# A minibinder on a methyltransferase domain-containing protein

The binder covered a broad surface of its target, a methyltransferase domain-containing protein. That surface ran from the N-terminal helices, across a loop bearing methionine and tryptophan, to a pair of strands near the C-terminus.

Target sequence: MMTEAELTPAEFWERRYGEADRMWSGKVNTALAAVVADLAPGRSLDLGCGEGGDVLWLAEHGWQATGIDLSQTAVARGRAEALSRGVEATFIAADLGDWIENPRAIDGSEAPFDLVTASFLQSPAHLPRPEALRAAAARVAPGGRLVLVSHGAPPSWAAGEQSGHSGTGHQHHGPGYFPTPEAELADLALHPEVWEVDIAELRHRAAIGPDGEAGTHYDTVVVARKR

Starting binder, an 88-residue design with three helices: MKFLENISEDQFLDFLDDVTHAVLFYYAIWMKNFKTEDSEKAKKLMDDLLKEVRGYLKSDLSKFSNEERKKVVKEFNKRLEKIREGFR

This is the structural model for those sequences.
């Protein structure tokens, strides 16, 4: 039996999901829900969808929603939940590295999407994240939107720690990376003639620290619209 | 800094997801770095914390009082601090 350090990305995630019947709350991302509230439903793609919280919420709100995740177990749970709720949604088990190389063959759509989302697309296993973000932008239809939500910094009570890895000079992606709004935009490299950035901000969420003190969580939110 | 006096069920679910994200971040560090006695102790704490988070996700959270939610938040954040110390 392989140790944790010897697992492929797929094996790592399958082991994590296999340790319980559910890994995530299933709650839609609040920033995503807010952005989508005023949009006419269309076709959506969620990258790293996990057990499908965002995909299922979008499907319940009229979207033709597709999710991609590396974990077959997570995808199976999303499919089962869709059936249980009586909603139609498409879940695809695939490596995002493969999706980057052949997007339409893997996401199953000839046409681009009216909404492409990635919430907390950060993985302990290898993920070519700048390439994935650019590929995500490429799949947005004219008039469509790209929505990214990420952990933008450690919590306020841990800020003195930094990720401890920024000083090593090697990573703007992957596990341990806290993308700022500026870093997300740099990785996306959106041409202003084609794109309008509606939101690029570090959002504060009130929190309670380990000693009961007032604290803050930080989320990076980027919303871009393709002209 | 705004003090969070009450924790709604929705906020508690967000917190549980935040803890899972934090633990996965430390798994990534643990996988990529040379293993030490401290990081191996932290790994055990990570496994334990994820198991408890998953337990709460299976429970009826609407029956948890505000005081119970606040107690869990403080305890889990303290355990995350101990995990972080394993990677200093």

All structures and outcomes here came from computation, not experiment. Each mutant was built on the running best, initially the starting binder, and compared with it.

## Across the three helices

The first mutant combined D to L at position 18 and T to V at 20, both in helix 1, with R to I at 54 in helix 2. Its predicted affinity stood far below that of the running best. Binder D18 had formed a salt bridge with target R205, and T20 had rested on target M23 and W24. Binder R54 had paired with target E19 and hydrogen-bonded to the backbone of target R16. The mutant could not be placed reliably, so its contacts were unknown. Putting three hydrophobic side chains among polar partners may have been costly, but no single swap could be blamed.

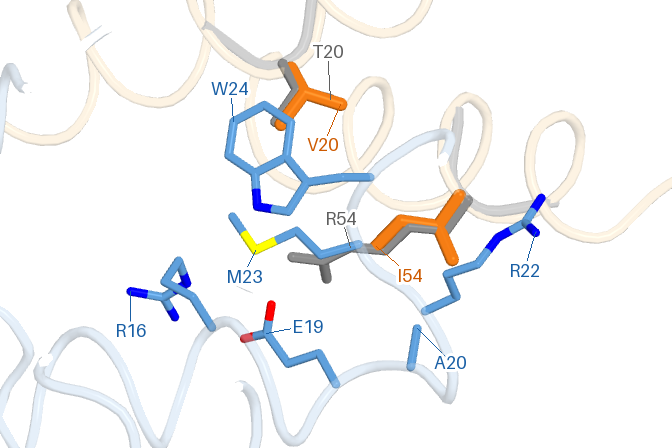
R to I at 54 and T to V at 20, laid onto the earlier pose, with old side chains gray, new ones orange and target R16, E19, M23 and W24 blue. Here and below, any dashes link polar atoms that lie close in one sampled model; the text counts only contacts that most of the models share.

For F to Y at position 25 in helix 1, with K to E at 78 and E to T at 81 in helix 3, the predicted change in binding was negligible. The tyrosine kept target F178 and added P154 and Y177. Both helix 3 positions lost target P210, and the salt bridge from 78 to target D211 disappeared. Gains and losses may have cancelled, or neither mattered much.

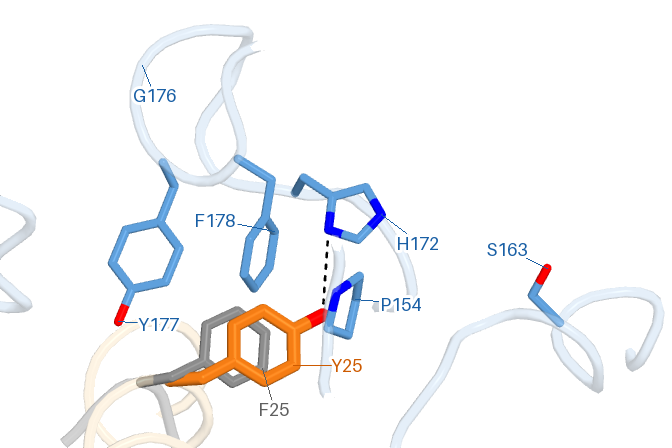
F to Y at 25 beside target P154, Y177 and F178.

With K to E at position 32 in helix 1, modelled affinity seemed the same. Neither side chain held a lasting contact with the target, which probably explained why reversing the charge was tolerated.

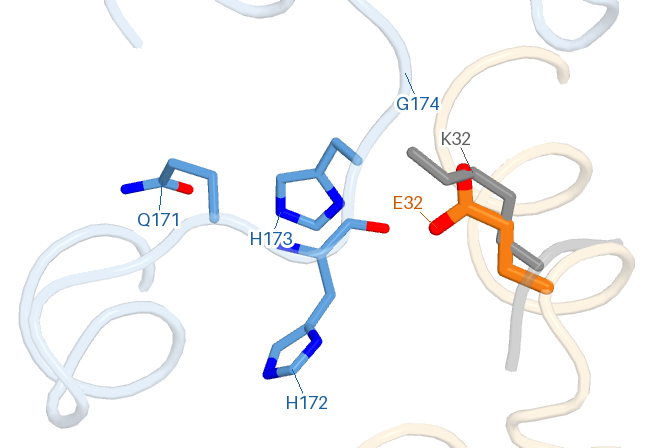
K to E at 32 near target Q171, H172 and H173.

## The N-terminal loop and helix 1

Placing F to Q at position 3 in the running best left predicted binding about where it was. The phenylalanine, in the binder's N-terminal loop, had leaned on target A214, whereas the glutamine only grazed target D211, G212 and E213. Binder K2 gained a backbone hydrogen bond with target A214, perhaps compensating.

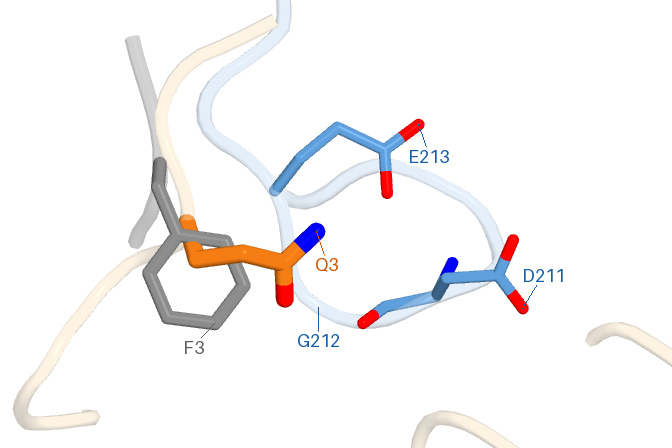
F to Q at 3 near target D211, G212 and E213, with the old binder laid onto the new pose.

Under M to G at position 1, the computed interface became neither stronger nor weaker. The methionine had touched target A214 and G215, and glycine kept neither contact. Packing at the very tip of the chain appeared dispensable.

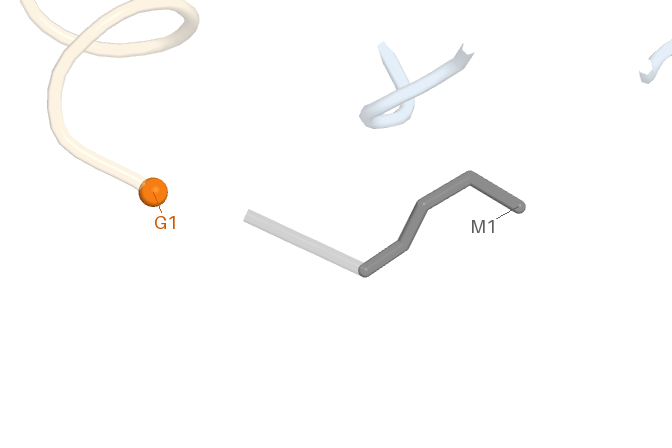
M to G at 1, with the old binder laid onto the new pose and no target residue close enough to draw.

Three helix 1 swaps, D to R at position 10, L to S at 13 and H to R at 21, amounted to a predicted setback. Binder R10 reached the backbone of target V28 but brought positive charge beside target K27, whose salt bridge with binder D14 was lost. The small serine gave up most of leucine's packing on target S25. Binder R21 still lay against target W24, F120 and H151, though a charged group may suit that aromatic patch poorly. Any of these could have contributed.

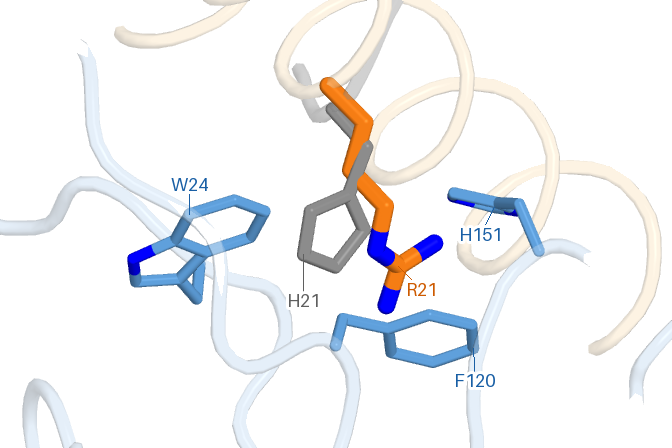
H to R at 21 against target W24, F120 and H151.

After F to Q at position 3, L to I at 4 and A to G at 28, predicted affinity stood above that of the running best. Binder Q3 hydrogen-bonded to the backbone of target G212. Binder I4 kept target I208 and traded A206 and A207 for A214. In helix 1, G28 nearly lost alanine's contact with target P124, while neighbouring I29 gained target H172. The glutamine alone had been neutral, so the benefit presumably needed at least one other swap. All three were carried forward in the new running best.

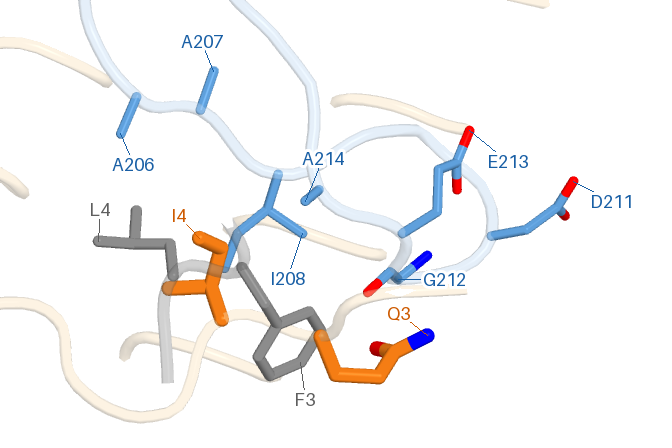
L to I at 4 and F to Q at 3 beside target I208, G212 and A214.

## The target's aromatic patch and its borders

For F to Y at position 34, in the loop after helix 1, no real change in binding was predicted. Neither ring engaged the target steadily, so the added hydroxyl had no evident partner there. The salt bridge between binder K78 and target D211 lapsed without apparent cost.

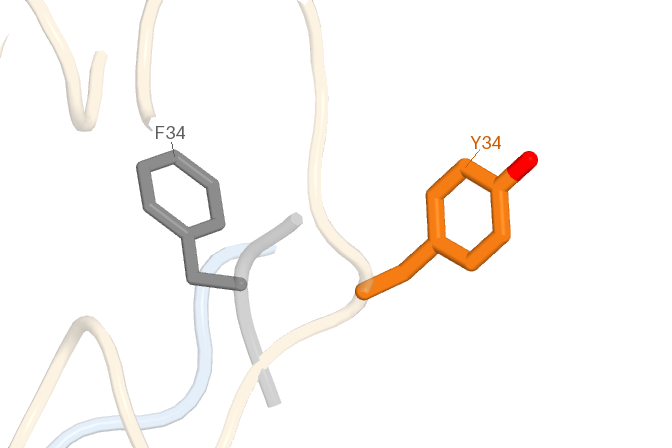
F to Y at 34, with the old binder laid onto the new pose and no target residue within drawing range.

With Y to F at position 26 in helix 1, computed affinity again appeared the same. Neither residue made a stable target contact, so the hydroxyl was probably contributing little. Binder I29 lost target H172, suggesting that this recently gained contact was not essential.

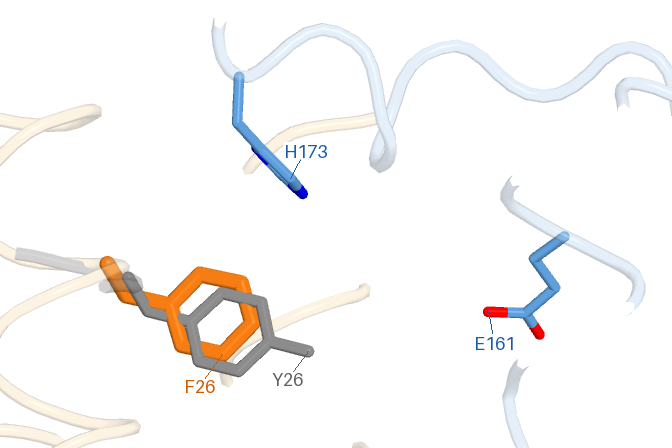
Y to F at 26 near target E161 and H173.

Introducing K to N at position 2, I to L at 4 and L to I at 24 left predicted binding essentially unmoved. The asparagine lost the backbone hydrogen bond to target A214, and L4 returned to target A206, A207 and I208. In helix 1, I24 kept target W13, M23 and W24 while exchanging F12 for P124. Either aliphatic isomer seemed to suit these hydrophobic sites.

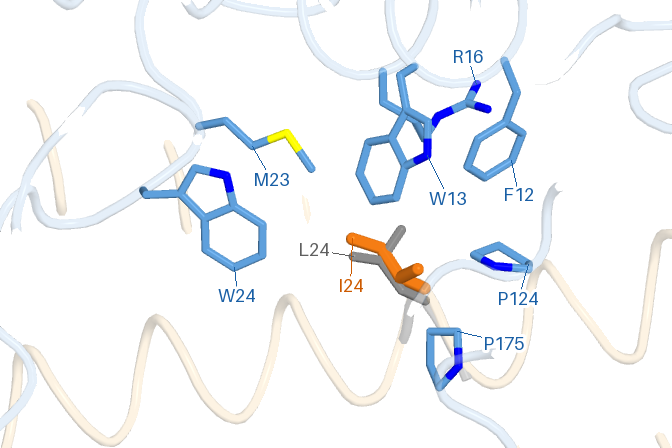
L to I at 24 among target F12, W13, M23, W24 and P124.

Under D to E at position 18, the modelled interface was about as strong as before. The longer acid kept the salt bridge with target R205 and the packing on H217, and added a hydrogen bond to target H151. Retaining the charge plausibly mattered more than extending its reach.

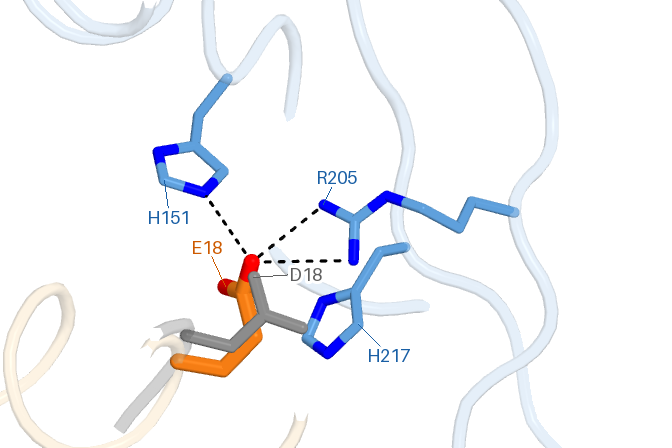
D to E at 18 beside target H151, R205 and H217.

In helix 2, L to V at position 57 was predicted to be neutral. Valine still packed against target R22 and W24, but lost S25 and a backbone hydrogen bond to R22. A smaller hydrophobic side chain apparently sufficed.

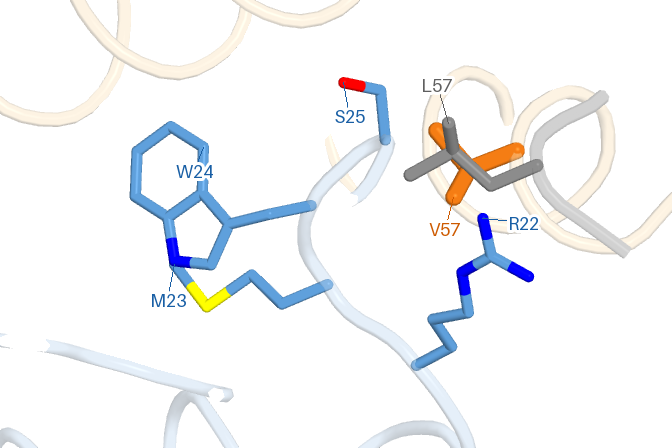
L to V at 57 against target R22, W24 and S25.

Predicted affinity after D to N at position 14, in helix 1, stood level with the running best. The neutral amide gave up the salt bridge with target K27 and only brushed that lysine. Either the bridge was worth little, or new contacts from binder N33 and F87 around target H170 offset its loss.

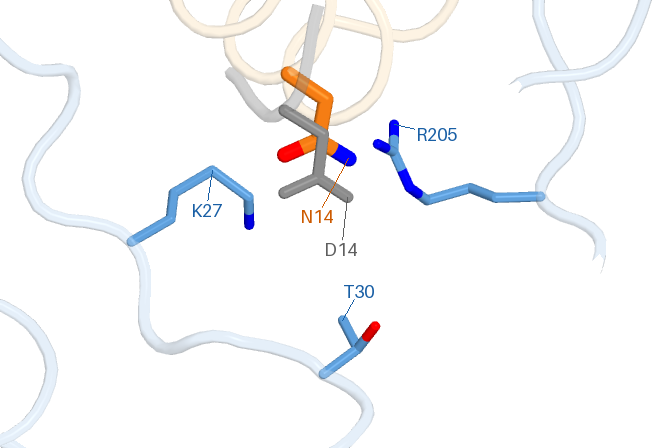
D to N at 14 near target K27, T30 and R205.

## The target's C-terminal strands and N-terminal loop

For Q to F at position 3, I to P at 4 and G to A at 28, the predicted change was a decrease in binding. Binder F3 lost the hydrogen bond to target G212, and P4 let go of target I208 and A214, although A28 packed against target P124 and Y177. Positions 3 and 28 had merely reverted, while proline was new and, being rigid and lacking a backbone NH, may have fitted the strands poorly. Its effect was not isolated.

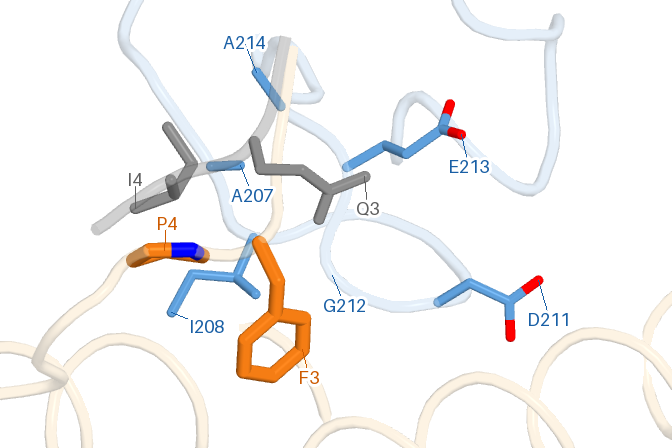
Q to F at 3 and I to P at 4 near target I208, G212 and A214.

With D to Q at position 10, N to S at 33 and N to V at 77, modelled affinity seemed lower. Binder Q10 still touched target K27 but could not form a salt bridge. Loop position 33 lost only a faint contact with target Q171. In helix 3, V77 kept target W157 but lost P210 and the hydrogen bond to the backbone of target I208, which valine's side chain cannot make. The two lost polar interactions were the likeliest causes.

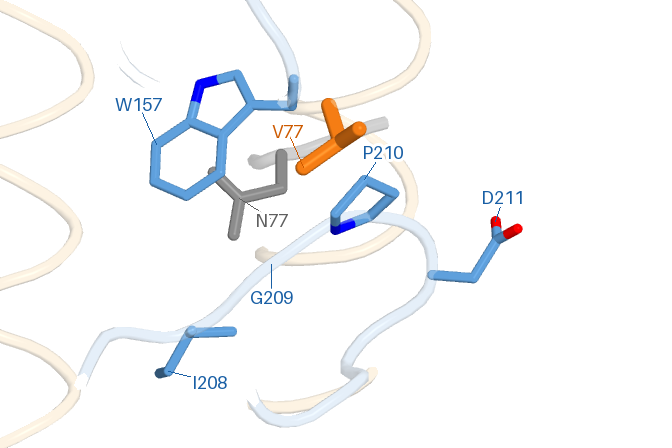
N to V at 77 beside target W157, I208 and P210.

Putting K to M at position 2 into the running best left computed binding where it was. Both residues hydrogen-bonded to target A214 through the backbone, which probably made the side chain's charge unimportant.

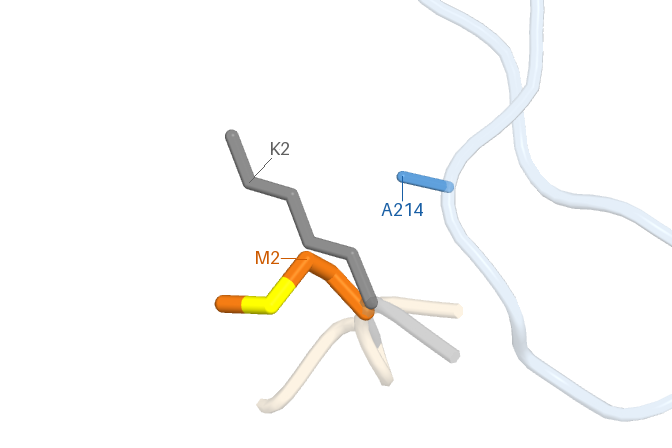
K to M at 2 beside target A214.

Under R to S at position 54, the predicted interface became stronger. The arginine's salt bridge with target E19 and hydrogen bond to target R16 vanished. Serine kept target A20 and hydrogen-bonded to the backbone of target D21 and R22, while binder T20 gained a hydrogen bond to the backbone of target M23. A small hydroxyl side chain may have let this loop settle closer. Isoleucine, tried earlier alongside other swaps, offered no such hydroxyl. This mutant became the running best.

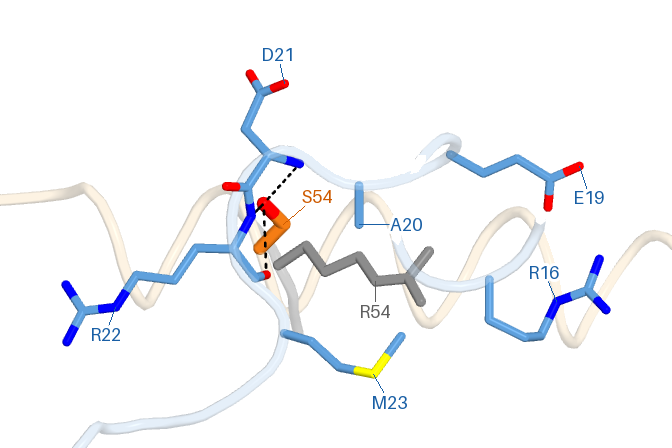
R to S at 54 among target E19, A20, D21 and R22.

## What this surface wants from a binder

The best design overall carried Q3, I4, G28 and S54, and was predicted to bind far better than the starting binder.

Final binder: MKQIENISEDQFLDFLDDVTHAVLFYYGIWMKNFKTEDSEKAKKLMDDLLKEVSGYLKSDLSKFSNEERKKVVKEFNKRLEKIREGFR

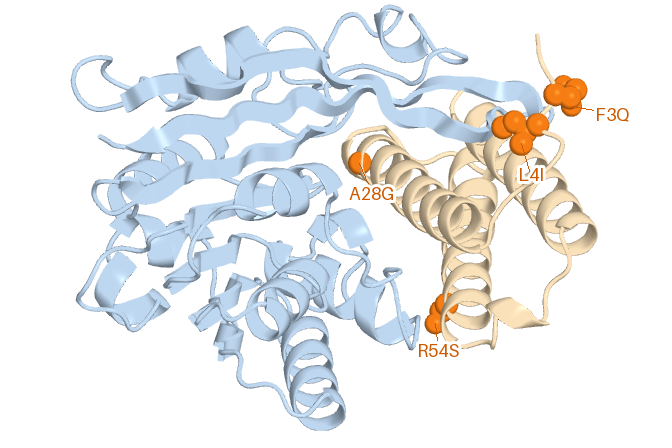
The final complex, with the target pale blue, the binder pale orange and side chains that differ from the start as orange spheres.

The predictions favored serine at binder position 54, facing the backbone of target D21 and R22, and this was the only gain traced to one swap. They also favored Q3, I4 and G28 as a set. Aliphatic side chains suited position 4, on target I208, and positions 24 and 57, around target W24. Binder D17, never varied, hydrogen-bonded to target S25, while T20 and H21 also lay against target W24.

With less certainty, the predictions favored an acid at 10 for target K27, an acid at 18 for target R205, leucine at 13 and a hydrogen-bonding side chain at 77. Positions 1, 2, 14, 26, 32 and 34 tolerated the swaps tried.

The combinations to avoid were those that made 18, 20 and 54 hydrophobic together, paired arginines at 10 and 21 with serine at 13, removed the polar interactions at 10 and 77, or put proline at 4 while reverting 3 and 28.